# Recognition of an ArsR family regulator by a helical minibinder

The target is a bacterial transcriptional regulator of the ArsR family.

Target sequence: MDNIFKALADPSRRQLLDQLYKNNGQSLKELCQGLDMSRQAVTKHLAMLEEANLVVVIRHGREKLHYLNAAPISEIYQRWISKYEQHRIERLSELKKSLEEDREG

Starting binder, 86 residues: RLRLRLRLFARRFRRVAQEALDELGGDDDDDDGKAKHEAYVQVQIAAKNLEVSGSKKSFKEFLKAEKALFKLSPKEKAYFKKNLAQ

The predicted pose of the binder on its target:
Amino acid sequence: MDNIFKALADPSRRQLLDQLYKNNGQSLKELCQGLDMSRQAVTKHLAMLEEANLVVVIRHGREKLHYLNAAPISEIYQRWISKYEQHRIERLSELKKSLEEDREG
Amino acid sequence: RLRLRLRLFARRFRRVAQEALDELGGDDDDDDGKAKHEAYVQVQIAAKNLEVSGSKKSFKEFLKAEKALFKLSPKEKAYFKKNLAQ
Repeated sequence: MDNIFKALADPSRRQLLDQLYKNNGQSLKELCQGLDMSRQAVTKHLAMLEEANLVVVIRHGREKLHYLNAAPISEIYQRWISKYEQHRIERLSELKKSLEEDREG
Repeated sequence: RLRLRLRLFARRFRRVAQEALDELGGDDDDDDGKAKHEAYVQVQIAAKNLEVSGSKKSFKEFLKAEKALFKLSPKEKAYFKKNLAQ
């Protein structure tokens, strides 16, 4: 739904996503180490990111690890940028393919 | 109708995938275990995306991720085949 925009509007939640981009698959404890927020606040932010499908939680043994899910962001880019710059998007897609050798998404 | 079927399938797949991780995912810290684990994470993410949207694009991405996992682990493939039939 439109939860994606609400989730992205907060700088702390964007910072969390940046942390997961740099080092994916982190526990709550690990994420809290890099932030100037209480554990309770981080937990609340992660719940909002999970609700927006920007974070996926997977259990590994007894730990819950949080993974960045870029699919909602990619959908926004493709959906709205494509509407306004279709020929430019085609050329960007060609460039994106040449750069995707180290990411799939 | 198709979208709903794909979303329900994806939800069931995620449930079975977590069960597989719990039962079969003893921590093999060798290189094969790490590659399997990463592929497992990617198929879980792709299944979540399929559950959320049910789109053809998300289904295509899910099939890609599933193929990657099953190529690395025929044991996991057999587990999913058996438990998804329920």

The site centres on the target's strands, where V56, I58 and Y67 form a largely nonpolar patch, bordered by R59 and H60 and by the loop residues N53 and N69. The binder lays its second helix across the patch, while its first helix meets target R59 and H60. All structures and outcomes here are computed, with no experiment behind them. Mutations are always in the binder, and target residues are marked as such.

## 1. H37F and Q44I

In helix 2, H37 rests against target H60 and hydrogen-bonds to it, while Q44 lies on target I58. The predicted effect of replacing both is stronger binding, and this mutant becomes the current lead.

F37 and I44 keep the same partners, although the hydrogen bond disappears and I45 loses contact with target N69. Better nonpolar packing may outweigh these losses, but neither mutation can be credited alone.

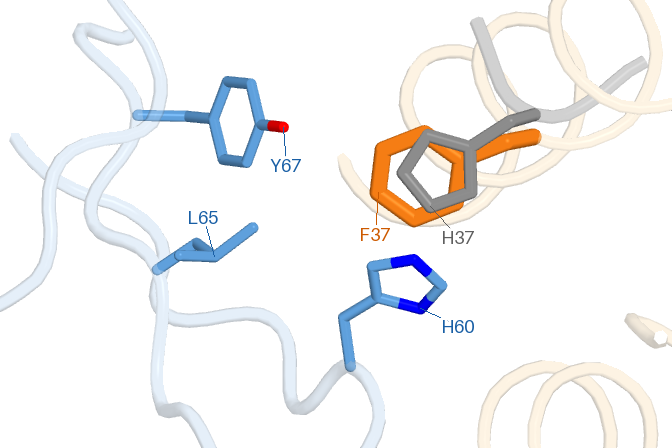
H37F near target H60, L65 and Y67, with the old side chain gray, the new one orange and target residues blue. In every panel, a dashed line is a polar contact in that particular model; the text goes by what most predictions agree on, which may be fewer bonds.

## 2. F37E, V41I and I44Q

Along helix 2, F37 touches target H60, V41 target I58 and Y67, and I44 target I58. The predicted verdict is destabilizing for binding, so the lead stands.

E37 hydrogen-bonds to target H60, and the other two keep their partners. Lost nonpolar surface or crowding by the larger I41 could be responsible.

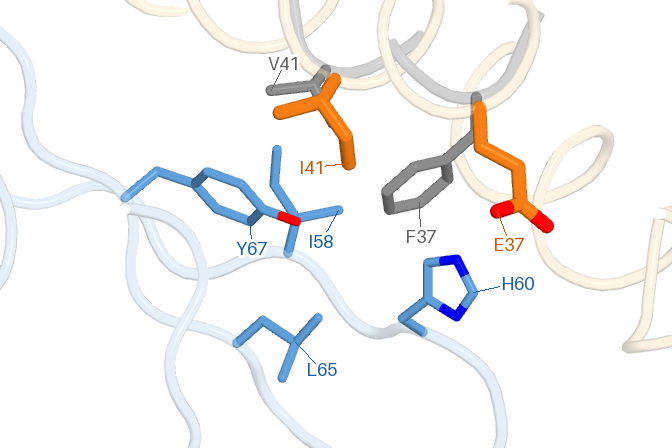
V41I and F37E near target I58, H60, L65 and Y67.

## 3. Q18E and A68K

Q18, in helix 1, lies against target R59 and hydrogen-bonds to its backbone; A68, in helix 3, has no steady partner. As a result of these mutations, predicted affinity is lost.

Neither new residue holds a target contact. Glutamate might seem a natural match for arginine, but it lacks glutamine's amide donor, which the backbone bond may require.

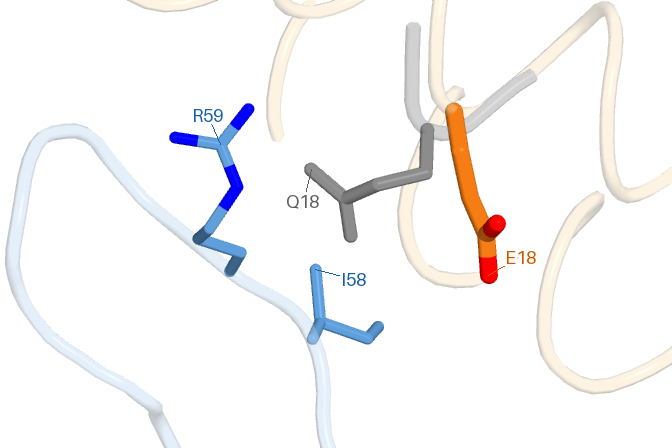
Q18E beside target I58 and R59.

## 4. D28G, V41W and K48H

The loop residue D28 hydrogen-bonds to target H60, V41 sits on target I58 and Y67, and K48, in helix 2, grazes target N53 and V56. Much weaker binding is computed.

G28 loses its contact, and W41 retains only target Y67. H48 bonds to target N53 and rests on target V56. Tryptophan is plausibly too large for valine's place, though the lost loop bond may also matter.

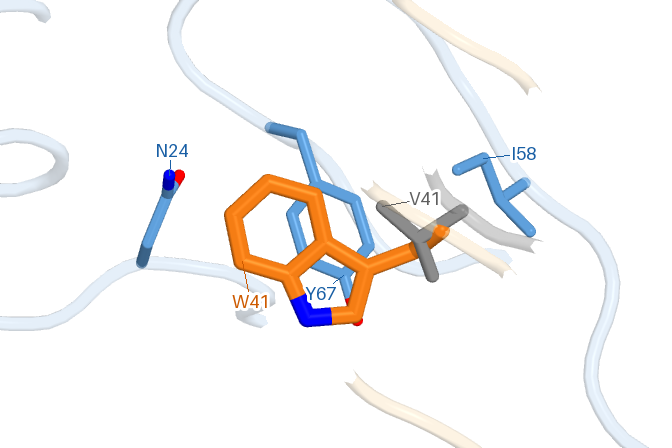
V41W with target N24, I58 and Y67.

## 5. L21F, I45R and N49G

L21, in helix 1, brushes target I58 and R59. In helix 2, I45 covers target V56 and Y67, while N49 hydrogen-bonds to target N53 and N69 and touches target A71. Binding is expected to become far weaker.

No reliable bound arrangement emerges. Putting a charge on the nonpolar patch and removing an amide with two partners are both likely costs.

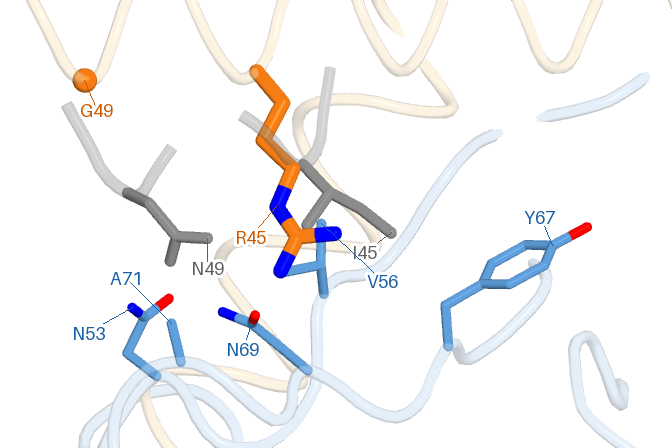
I45R and N49G, overlaid on the earlier design's pose, with target N53, V56, Y67, N69 and A71.

## 6. F37E, I44Q and S73N

F37 and I44 meet target H60 and I58 respectively; the loop residue S73 has no steady partner. The modelled verdict is roughly neutral for binding, and the lead is retained.

E37 only skims target H60, L21 gains contact with that histidine, and Q44 still meets target I58. Nonpolar residues at 37 and 44 thus appear dispensable here. This casts suspicion on V41I in mutant 2, although S73N clouds the comparison.

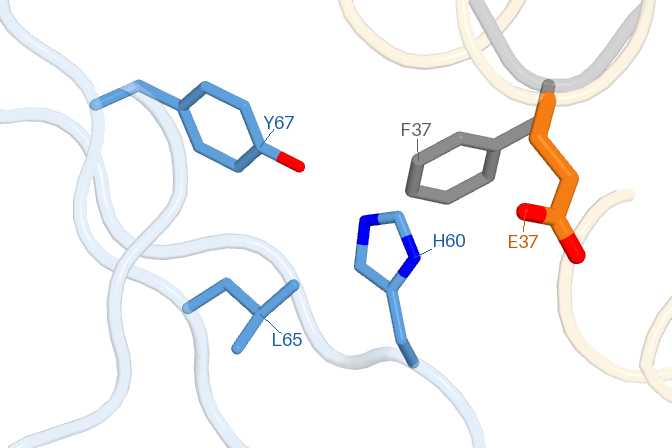
F37E near target H60, L65 and Y67.

## 7. I44E, I45T and K57R

I44 and I45 together cover target I58, V56 and Y67, while K57, in helix 3, just reaches target S74 and Q78. With these mutations, much of the predicted affinity is lost.

The binder cannot be placed with confidence. Making two neighbouring isoleucines polar probably leaves the nonpolar patch poorly matched.

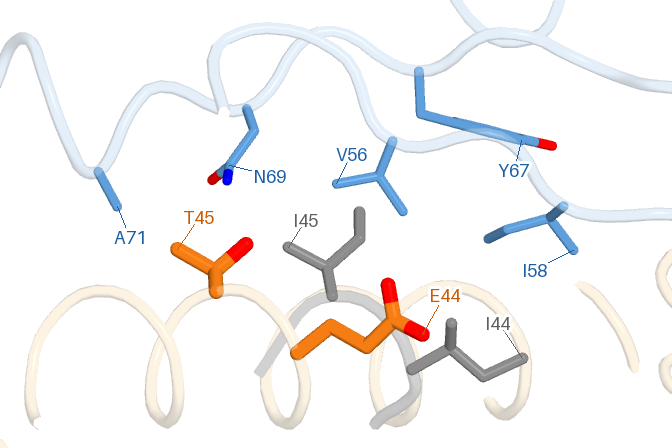
I45T and I44E, overlaid on the earlier design's pose, with target V56, I58, Y67, N69 and A71.

## 8. D22Q and K48N

D22, in helix 1, forms a salt bridge with target R59, and K48 lightly contacts target N53 and V56. The computed result is weaker binding.

Q22 hydrogen-bonds to the backbone of target G61, and N48 to target N53. These neutral bonds apparently fail to repay the lost charge pair.

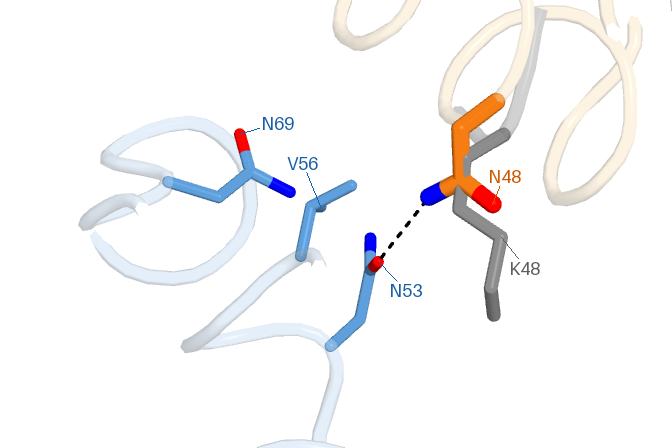
K48N near target N53, V56 and N69.

## 9. L8R and D31E

Neither L8 in helix 1 nor D31 in helix 2 has a lasting target contact. The predicted effect of mutating them is stronger binding, and both mutations enter the current lead.

R8 and E31 also lack steady partners, so the contacts do not explain the gain.

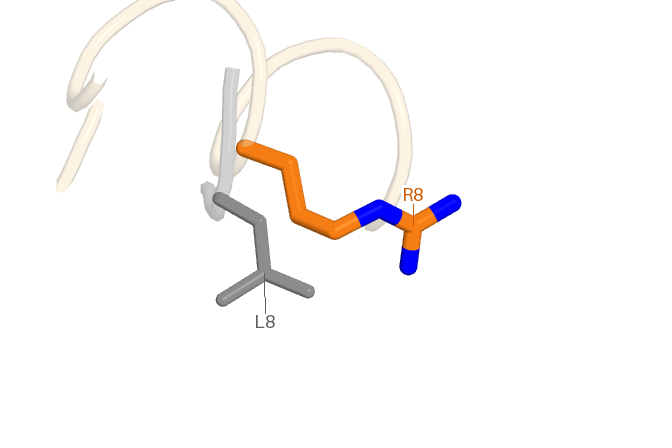
L8R, with no target residue close enough to draw.

## 10. Q18W and F37S

Q18 bonds to the backbone of target R59, and F37 rests against target H60 and L65. The pair is predicted to be strongly destabilizing for binding.

W18 touches target R59 without the bond, S37 scarcely reaches target H60, and D22 loses its salt bridge. The weakened hold on this edge seems to outweigh new contacts from L21 to target H60 and from K57 to target S74.

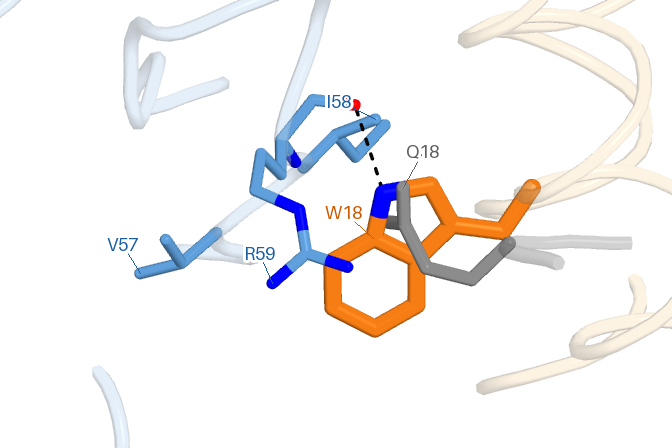
Q18W beside target V57, I58 and R59.

## 11. L21E and V41F

L21 lies at the fringe of target I58 and R59, and V41 sits on target I58 and Y67. As a result of the two mutations, modelled affinity falls sharply.

No dependable complex is found. An aromatic ring at 41 may crowd the interface, and a carboxylate near target I58 may be costly to strip of water.

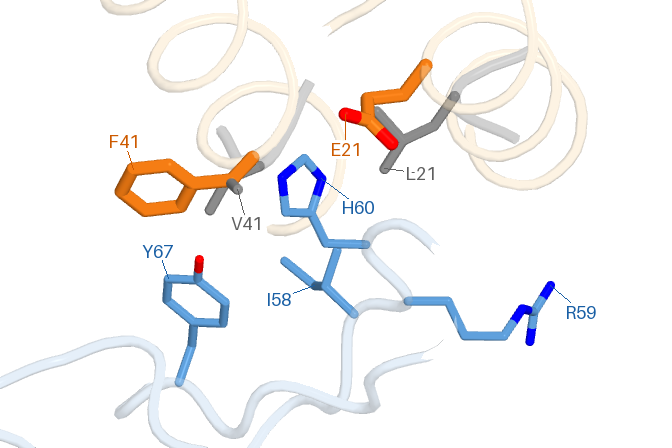
V41F and L21E with target I58, R59, H60 and Y67.

## 12. I45K and K57R

In the current lead, I45 contacts target V56 and K57 grazes target S74. Far weaker binding is computed.

K45 still meets target V56 and adds a hydrogen bond to the backbone of target L68, while R57 remains peripheral. Since K57R is conservative, partial burial of a charge at 45 is the likelier cause.

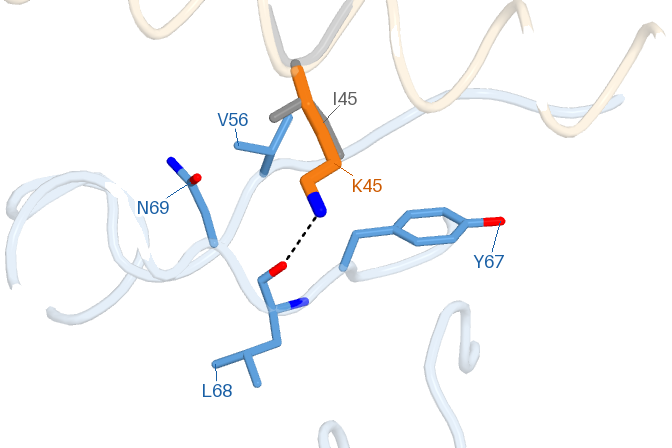
I45K near target V56, Y67, L68 and N69.

## 13. L21D and I44V

L21 brushes target I58 and R59, and I44 leans on target I58. The expected effect is that binding gets much weaker.

The binder's placement becomes uncertain. Valine shortens the reach of position 44, while aspartate may disturb helix 1 or its packing. All three mutants that replace L21 fare badly, though each carries other mutations.

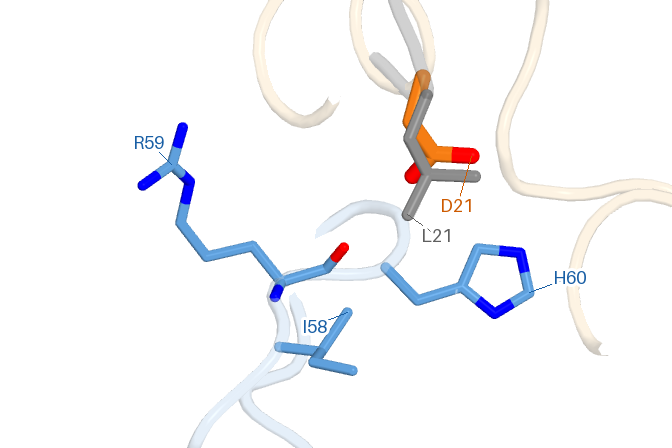
L21D, overlaid on the earlier design's pose, with target I58, R59 and H60.

## 14. R1S, E66K and N83K

R1 at the chain's start, E66 in helix 3 and N83 in helix 4 have no steady target partners. The computed verdict is stabilizing for binding, and this mutant becomes the current lead.

The new residues likewise stay off the interface, but K48 now settles against target N53 and K57 hydrogen-bonds to target S74. The benefit is presumably indirect.

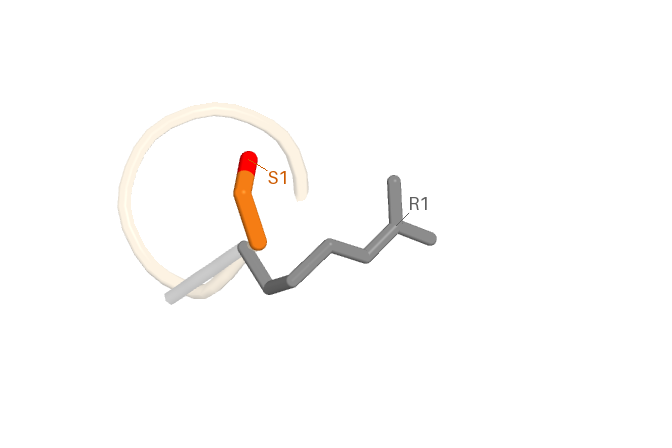
R1S, with no target residue near enough to show.

## 15. F37L and I44L

F37 rests on target H60, and I44 on target I58. With leucine at both positions, predicted affinity is essentially neither gained nor lost, and the lead stays.

Both partners are kept, suggesting tolerance of side-chain shape. Packing lapses between I45 and target Y67, K48 and target N53, and N49 and target A71, at little apparent cost.

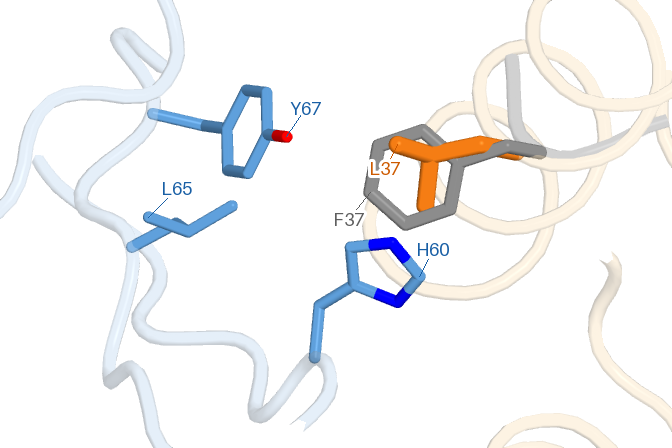
F37L near target H60, L65 and Y67.

## 16. Q18D, I45R and V52Q

Q18 bonds to target R59, I45 covers target V56 and Y67, and V52, in helix 2, skims target N53. Computed binding is far weaker.

No convincing bound position is found. Arginine again brings charge to the nonpolar patch, and aspartate probably cannot reproduce glutamine's backbone bond.

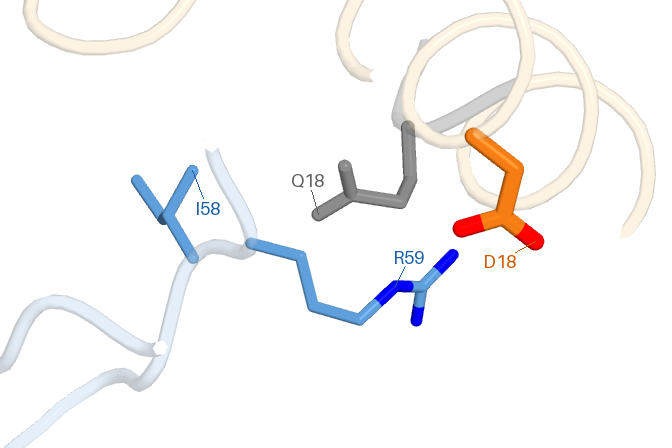
Q18D, overlaid on the earlier design's pose, with target I58 and R59.

## 17. V41I, I44P and K48Q

V41 and I44 share target I58, V41 also meets target Y67, and K48 lies against target N53. The expected effect is a large weakening of binding.

The complex cannot be modelled confidently. Proline lacks a backbone hydrogen-bond donor and probably distorts helix 2, although the other mutations may contribute.

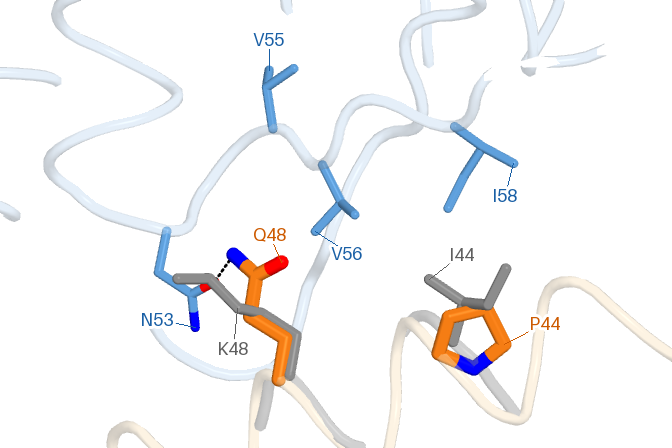
K48Q and I44P with target N53, V55, V56 and I58.

## 18. Q18W and V52K

Q18 holds the backbone of target R59, while V52 only just reaches target N53. The predicted verdict is severely destabilizing for binding.

W18 shifts to target I58, which F37 now also touches, and K52 lies against target N53. As in mutant 10, added packing seems a poor substitute for the backbone bond.

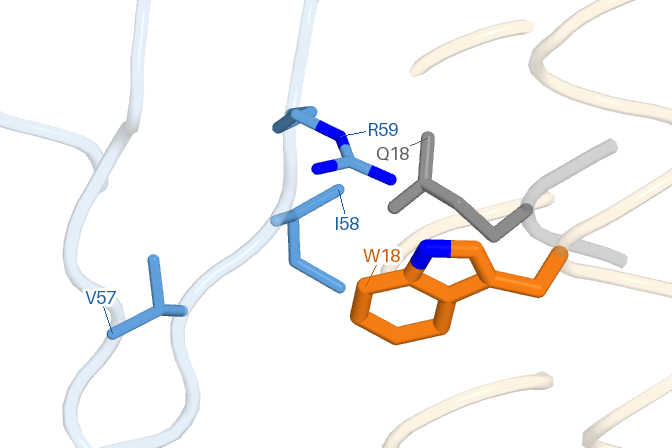
Q18W with target V57, I58 and R59.

## 19. V41M and V52L

V41 sits on target I58 and Y67, and V52 grazes target N53. As a result of enlarging both, predicted affinity is lost, and the lead stands.

M41 keeps both partners and F37 gains target Y67, while L52 meets target N53 and K48 loses that contact. The extra bulk may slightly unseat helix 2.

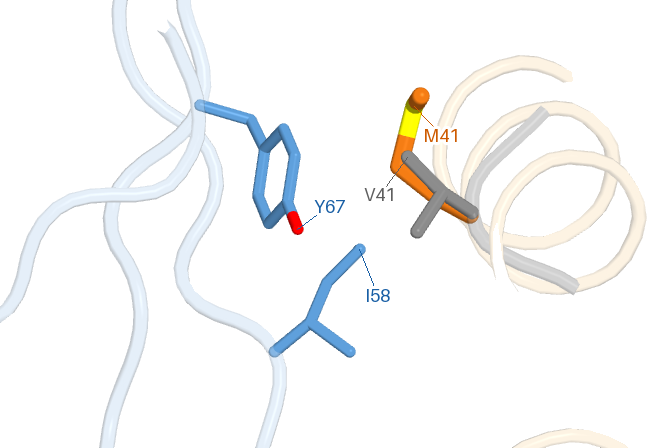
V41M beside target I58 and Y67.

## What the target wants from a binder

The best design is mutant 14, which accumulates R1S, L8R, D31E, H37F, Q44I, E66K and N83K. It is predicted to bind far better than the start, with a confidently modelled interface.

Final sequence: SLRLRLRRFARRFRRVAQEALDELGGDDDDEDGKAKFEAYVQVIIAAKNLEVSGSKKSFKEFLKAKKALFKLSPKEKAYFKKKLAQ

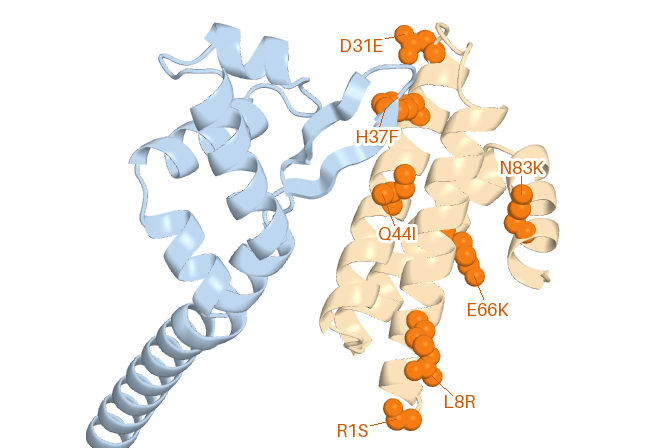
The final complex, with the target pale blue, the binder pale orange and side chains that differ from the start as orange spheres.

The predictions favor a helix that presents compact aliphatic side chains to target V56, I58 and Y67, especially valine at 41 and isoleucine at 45. Positions 37 and 44 are more permissive: phenylalanine and isoleucine serve well, but two leucines, or even a polar pair in one setting, do about as well.

Around this centre, the favored design uses Q18 to bond to the backbone of target R59, D22 to pair with its charge, and N49 to bridge target N53 and N69. It keeps leucine at 21, with K48 and K57 reaching target N53 and S74 at the rim. Positions outside the interface can also help.

Because the mutations come in groups, individual roles remain inferences. The predictions nevertheless disfavor added bulk at 41, charged or polar residues at 45, acids at 21, proline within helix 2, and replacements that sacrifice the polar contacts at 18, 22 and 49.